Side-chain changes in a minibinder for a rhodanese-like domain

The starting design was a 63-residue minibinder that laid two helices and their connecting loop against a rhodanese-like domain-containing protein from Gammaproteobacteria. All structures and binding outcomes here were predicted by computation, not measured.

Target sequence: MQEKTPLEIKEMMASNPILKIVDVREQWEFDKCHIANSKHIPMGKIPDSIDYFEGSSEYVIVCHHGIRSRTVALYLEQNGVNNLYNLTGGLEKWSDDVDPDMEKYR

Starting design: SSKSSSSSRSRRFFENFRKFFLLFKKLYEEFGEEDEEDREMMEKFQEAIEEAEEEEEEEEEEQ

Backbone model:
Amino acid sequence: MQEKTPLEIKEMMASNPILKIVDVREQWEFDKCHIANSKHIPMGKIPDSIDYFEGSSEYVIVCHHGIRSRTVALYLEQNGVNNLYNLTGGLEKWSDDVDPDMEKYR
Amino acid sequence: SSKSSSSSRSRRFFENFRKFFLLFKKLYEEFGEEDEEDREMMEKFQEAIEEAEEEEEEEEEEQ
């Protein structure tokens, strides 16, 4: 599992057609804002959703500040999922560095 | 019919969830305590662990 900055992820999205964004925040957080085309799997459902990650894609796990998503990425790696990235600083840093119009909820 | 089909899935889900919870707890205590959403999620996970432990105890008592 690799930590990637928002700018690195933005560049990867432009160059990697199999990169998928997985947002592990709660539904109300997802409804407030999210990266366009993100898959929403709330963190509590991840242990029951490992088969989603068995494809050949690459996955960026995101949350608000990067802690919940790092937990998810490490857990998935322990369960045999590879090609995982964590968005360092989460959507807060993403809104700072990539999308200044994204609504912050802190 | 198959006890292992239904009961095994419930137990494996709980074991996986417990491992997941402990990993989150470790990272939360190191880095996440200032984030209100992380705190709320930690509380929800703690409640879910307690409910799952109560359900396991009830299943054992039924036998």

On the binder's first helix, F20, L23, F24, L27 and F31 covered a target surface that included M43, P47, I67, T71, L74 and Y75. Binder D35, in the loop, hydrogen-bonded to target H65. On the second helix, E36 and E37 formed salt bridges with target R106, D38 paired with target R68, M41 lay against target E26, and F45 rested on target M43 and G44. This design was the first reference, meaning the best so far, on which each new design was built and against which it was judged.

For the K44F/F45D design, the interface was predicted to bind far worse. Binder K44 had only grazed target E26, whereas F45 had covered target M43 and G44. The variant could not be placed with confidence. A carboxylate on that nonpolar patch was a plausible cause, although the two changes were not separated.

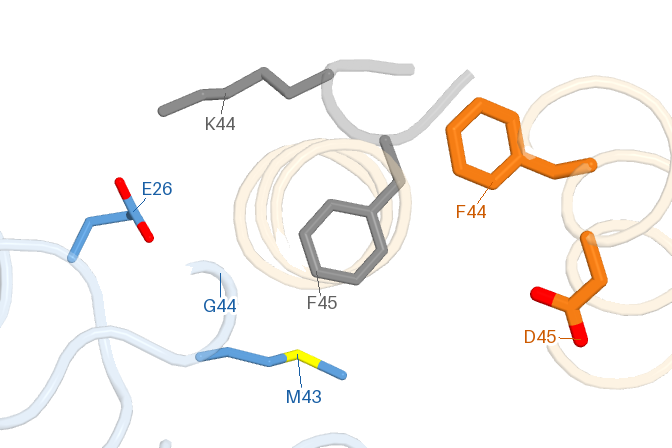
K44F/F45D laid onto the reference pose near target E26, M43 and G44, with old side chains gray, new ones orange and target residues blue. In every panel, a dashed line is a polar contact in that particular model; the text follows the consensus of the predictions, so the two can differ.

The changes L23W/D38Y/F45S were computed to be strongly destabilizing for binding, and no reliable pose emerged. They put a bulky ring where binder L23 had met target T71, L74 and Y75, removed the charge that paired with target R68, and again took the ring from position 45. Any of these could have contributed.

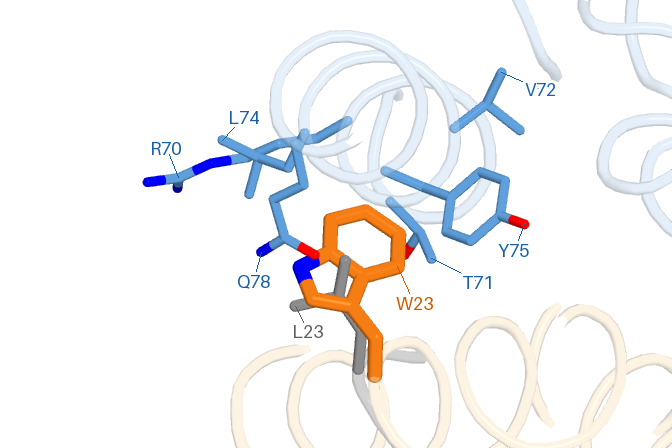
L23W laid onto the reference pose, near target T71, L74, Y75 and Q78.

According to the model, F13L likely had no effect on binding. Phenylalanine and leucine both just brushed target D48, so this first-helix position had little packing to lose. The reference kept F13.

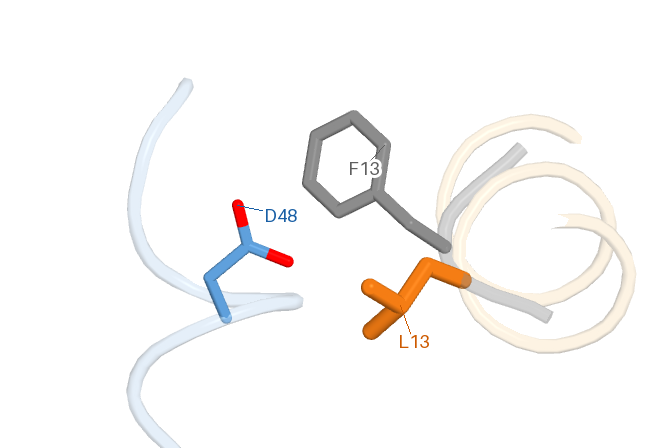
F13L beside target D48.

In silico, the affinity of the E36M design was on par with the reference. Methionine still lay against target R106 but could not form a salt bridge. Binder E40 took up that pairing, which may have compensated. The change was not kept.

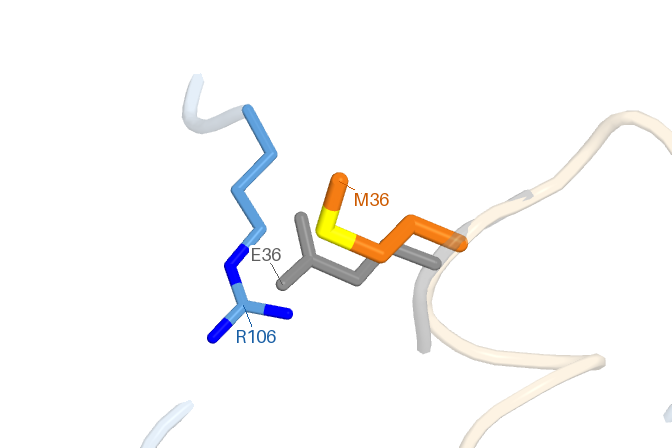
E36M beside target R106.

The binder with F20L was predicted to outbind the reference. Leucine kept the contacts with target M43, P47 and Y75 but gave up T71 and V72, and binder L23 also left target T71. Lost contacts do not explain a gain, though the smaller side chain may have fitted more comfortably. This design became the reference.

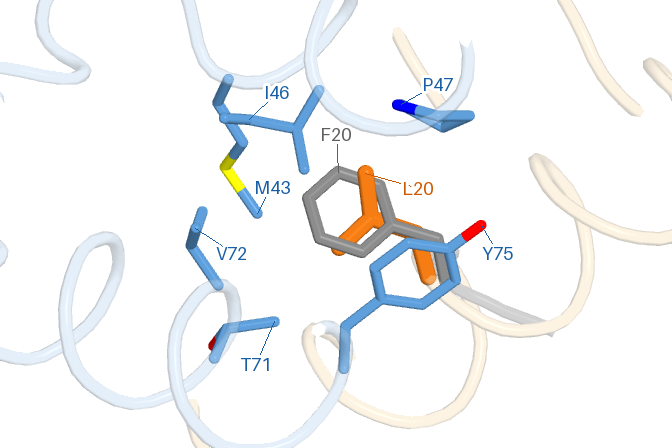
F20L among target M43, P47, T71, V72 and Y75.

With F24K/E37H, the modelled interface bound far worse, and its pose was uncertain. Binder F24 had sat against target M43, R68 and T71, where a lysine would bring positive charge close to the arginine. Histidine also removed the acid through which binder E37 had paired with target R106.

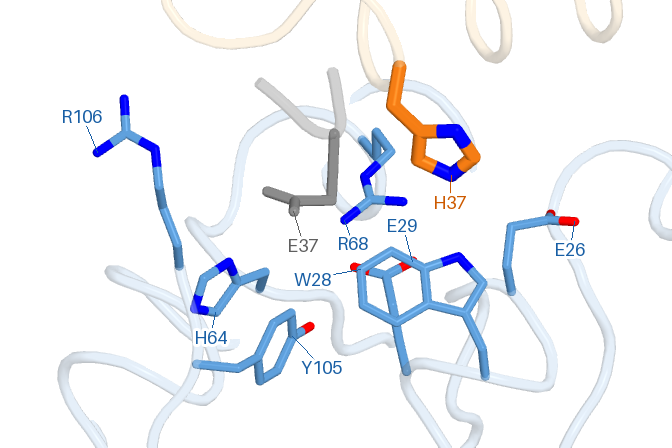
E37H with target W28, E29, H64, R68 and R106.

The pair F24N/E37W was predicted to be severely destabilizing for binding. Again there was no dependable pose. Asparagine offered little nonpolar surface to target M43, while tryptophan put an uncharged bulk where binder E37 had met target W28, E29, Y105 and R106. Either position could have been responsible.

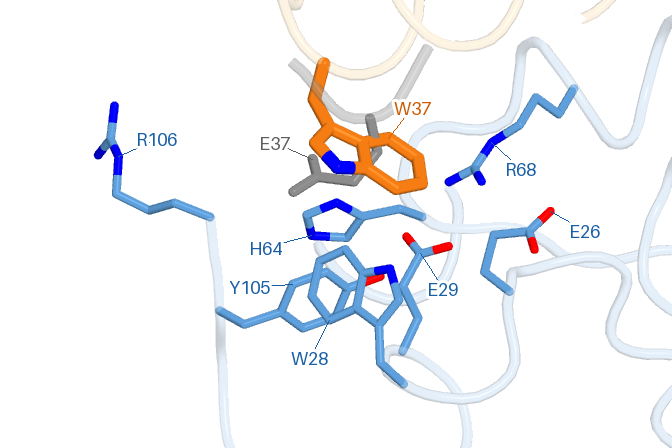
E37W with target W28, E29, Y105 and R106.

The model indicated that N16L/F31I/D38S likely diminished binding greatly. Binder N16 had made only slight contact with target P47 and Y75, but F31 had covered target I67 and D38 had paired with target R68. Without a credible pose, the loss could not be assigned to any one change.

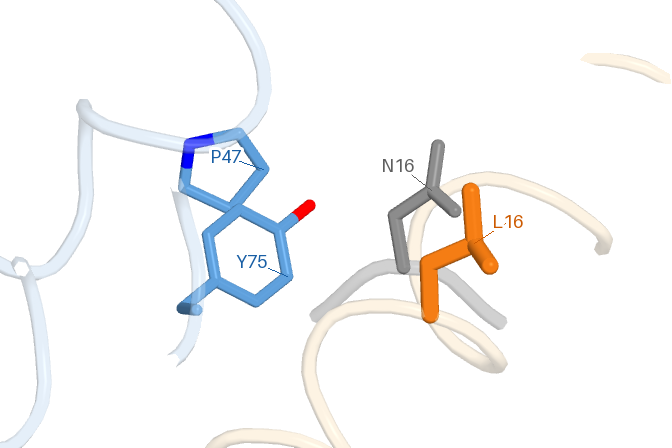
N16L laid onto the reference pose, beside target P47 and Y75.

The computed affinity of the F13R design was level with the reference. Arginine replaced the ring's packing on target D48 with a salt bridge. Charge pairs at an interface's edge compete with water and often add little, which may have applied here. The change was dropped.

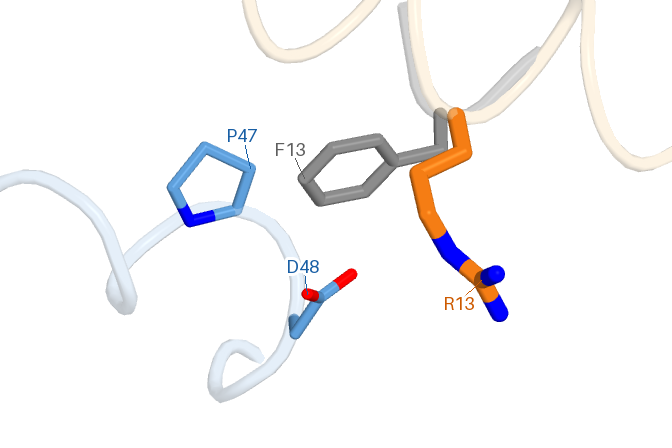
F13R beside target P47 and D48.

The binder with F13Y/F24D/L27M was predicted to underperform the reference by a wide margin, with no trustworthy pose. Binder F13, on target D48, had already tolerated replacement, and methionine preserved the nonpolar character of L27, on target R70 and L74. Suspicion therefore fell on aspartate at 24, a short, charged group facing target M43 and T71.

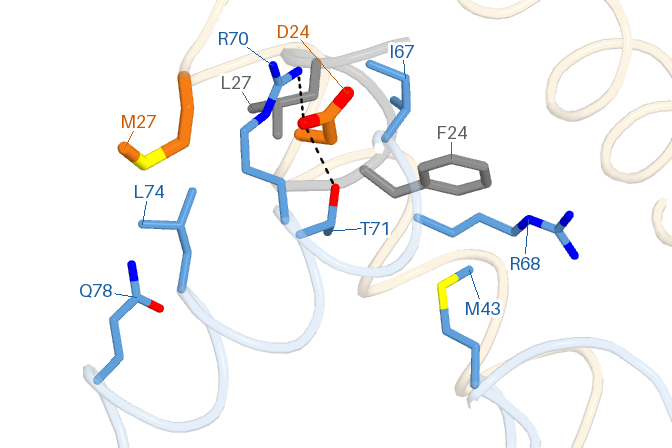
F24D/L27M near target M43, R68, R70, T71 and L74.

For E37A/F45Y, the interface was expected to bind no differently. Alanine gave up the packing on target W28 and Y105 and the salt bridge to R106, but also removed a negative charge near target E29. Tyrosine stayed on target M43 and hydrogen-bonded to the G44 backbone, while binder F24 gained contact with target I67. Neither change was kept, but the dispensability of E37 here pointed to position 24 in the earlier paired losses.

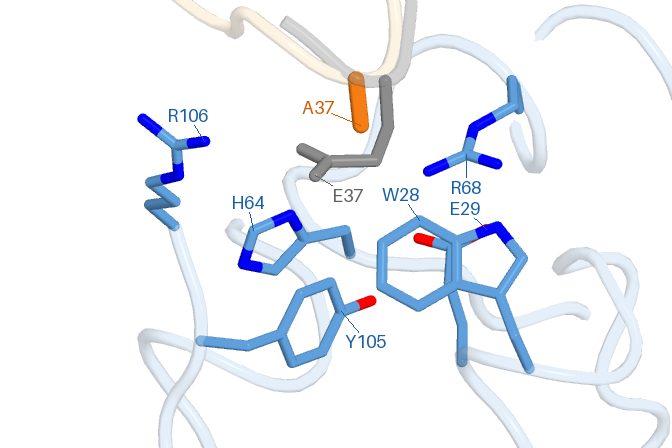
E37A with target W28, E29, Y105 and R106.

The change F14L was neutral for predicted binding. Neither side chain at this first-helix position touched the target consistently. Binder E36 lost its salt bridge to target R106 at no evident cost, and the reference stood.

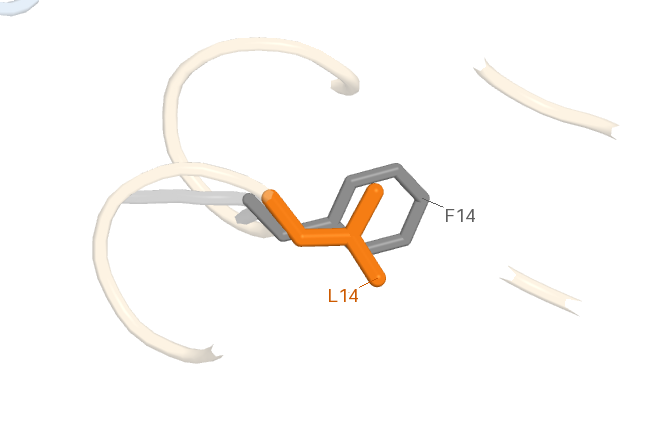
F14L, with no target residue close enough to be drawn.

By the model's account, F45W likely left binding unchanged. Tryptophan covered target M43 and G44 as phenylalanine had, while binder E37 lost contact with target Y105. The patch seemed to accept different aromatic rings without rewarding extra size. F45 stayed.

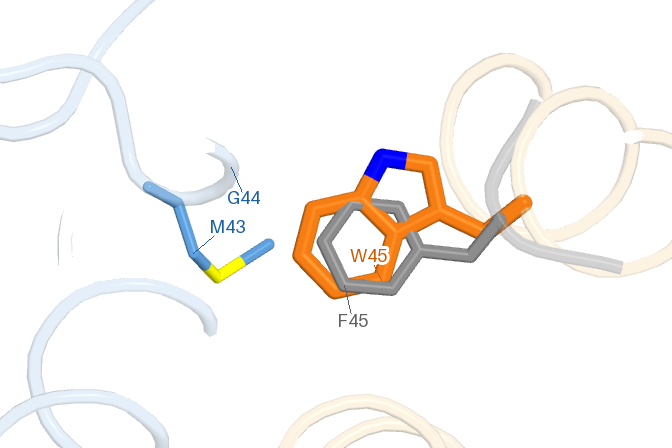
F45W against target M43 and G44.

In silico, the affinity of E37D/A52I improved greatly over the reference. The shorter acid left target W28 and Y105, packed against and hydrogen-bonded to H64, and formed salt bridges with both R68 and R106, although it remained near E29. Binder D38 also gained contact with target I67. Position 52 made no steady target contact before or after, so aspartate offered the more visible explanation, but an indirect effect of isoleucine could not be excluded. Both changes entered the reference.

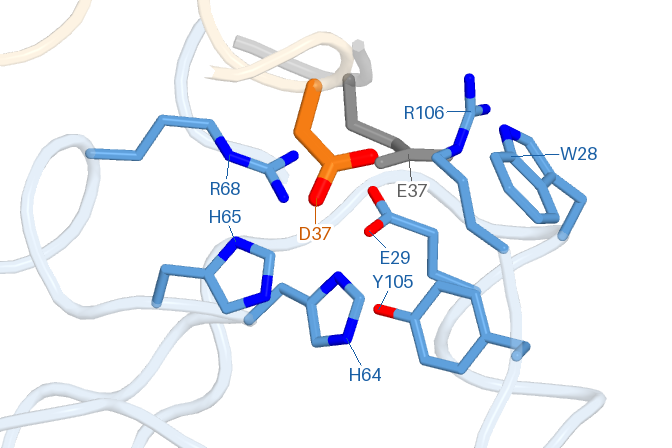
E37D among target E29, H64, R68 and R106.

The binder with F24L/M41Q was predicted to fall far short of the reference. Leucine retained target M43 and T71 but no longer reached R68. Glutamine hydrogen-bonded to target E26, where methionine had only packed, kept contact with R68 and added M43. The contacts suggested that the loss arose at position 24.

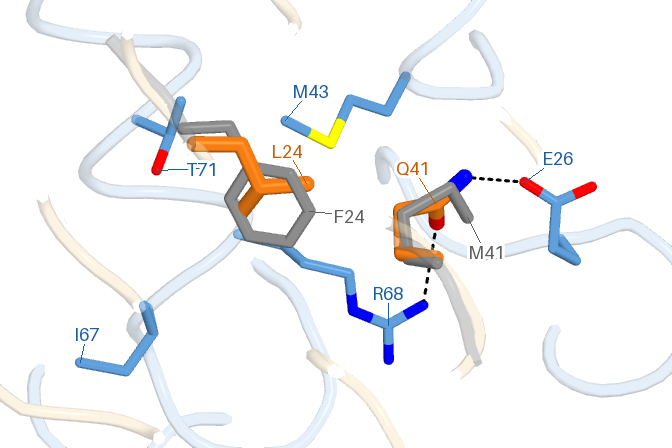
F24L/M41Q near target E26, M43, R68 and T71.

With L23Q/F24Y/K44R, the computed interface bound about as well as the reference. Tyrosine preserved the ring's contacts with target M43, R68 and T71. Glutamine left target Y75 but kept T71 and L74 and hydrogen-bonded to Q78, while arginine lost the salt bridge that binder K44 had by then formed with target E26. Elsewhere, binder D37 gained a hydrogen bond to target H65, and binder L27, D38 and F45 lost their links to target L74, R68 and G44, respectively. None of the changes was kept.

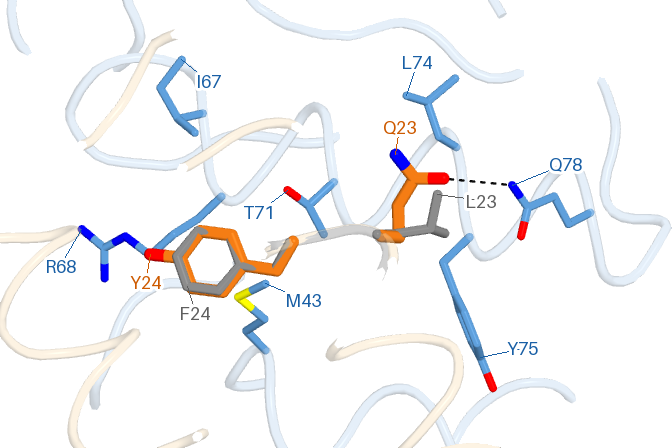
L23Q/F24Y near target M43, R68, T71, L74 and Q78.

The changes S10L/N16Q/M41Q were predicted to be stabilizing for binding. The longer amide at 16 hydrogen-bonded to target Y75, which asparagine had only skimmed. Binder Q41 hydrogen-bonded to target E26 and R68 and packed on M43 and R68; an amide both donates and accepts, which suits neighboring opposite charges. Position 10 stayed clear of the target, and binder D37 lost its salt bridge to target R68. The credit could not be divided, and all three changes joined the reference.

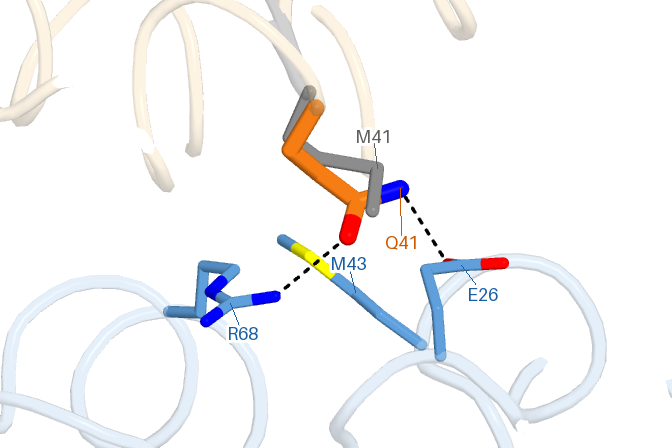
M41Q with target E26, M43 and R68.

The model suggested that F24L alone likely weakened binding sharply. Leucine again held target M43 and T71 but lost R68, whose salt bridge shifted from binder D38 to D37. This isolated the effect of position 24. Nonpolar character was apparently insufficient, and a flat ring lying against the arginine seemed to matter. F24 was retained.

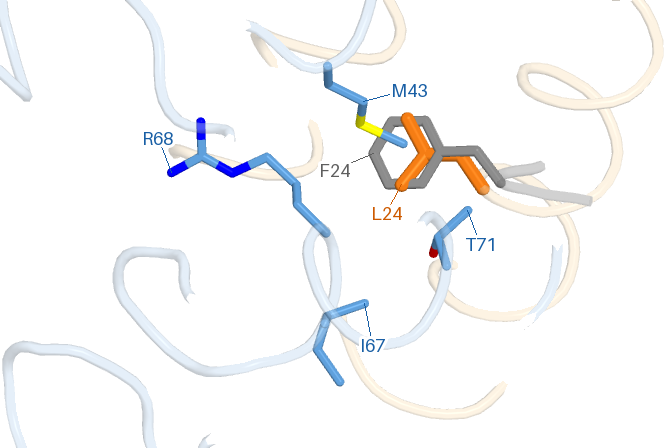
F24L near target M43, R68 and T71.

The predicted affinity of the L27Q design matched the reference. Glutamine exchanged packing on target R70 and T71 for a hydrogen bond to R70 and kept L74. Binder L23 moved off target T71 and L74 toward Q78. The trade appeared even, and the change was not kept.

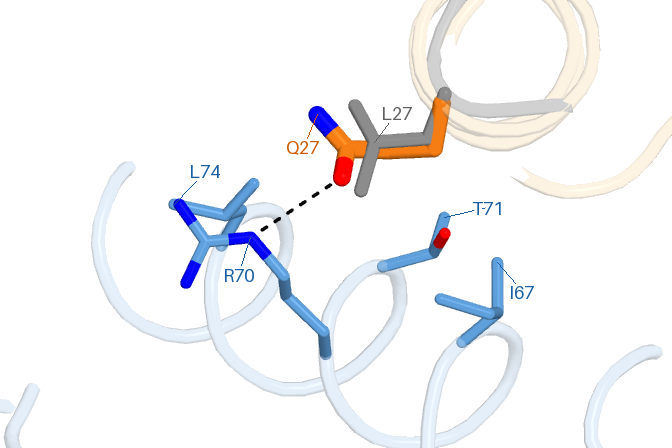
L27Q near target R70, T71 and L74.

The best design overall carried S10L/N16Q/F20L/E37D/M41Q/A52I. It had a confidently modelled interface and was predicted to bind far better than the start.

Final design: SSKSSSSSRLRRFFEQFRKLFLLFKKLYEEFGEEDEDDREQMEKFQEAIEEIEEEEEEEEEEQ

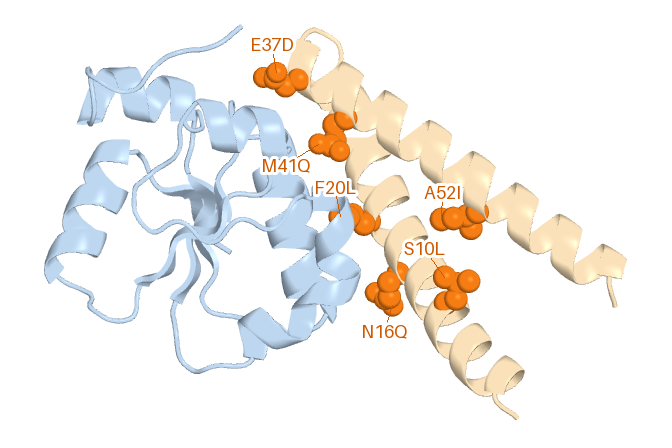
The final complex, with the target pale blue, the binder pale orange and side chains that differ from the start shown as orange spheres.

For this target, the predictions favored above all an aromatic ring at binder position 24, against target M43, R68 and T71. Phenylalanine served, as did tyrosine in a combined design. Leucine there was strongly disfavored, as was every design with lysine, asparagine or aspartate in that place. At binder position 20, over target M43, P47 and Y75, leucine was preferred to phenylalanine. Position 45 accepted phenylalanine, tyrosine or tryptophan on target M43, while small polar replacements appeared only in designs with much weaker predicted binding.

Around this core, the predictions favored aspartate at binder position 37, facing target H64 and R106, glutamine at 41 for target E26 and R68, and glutamine at 16 for target Y75, though each arrived with other changes. Binder F31 and D38, near target I67 and R68, were replaced only in combinations that fared poorly, so keeping them was the cautious choice. Binder positions 13, 14, 23, 27 and 36 tolerated some substitution, and a new salt bridge or hydrogen bond at 13 or 27 did not by itself improve predicted binding.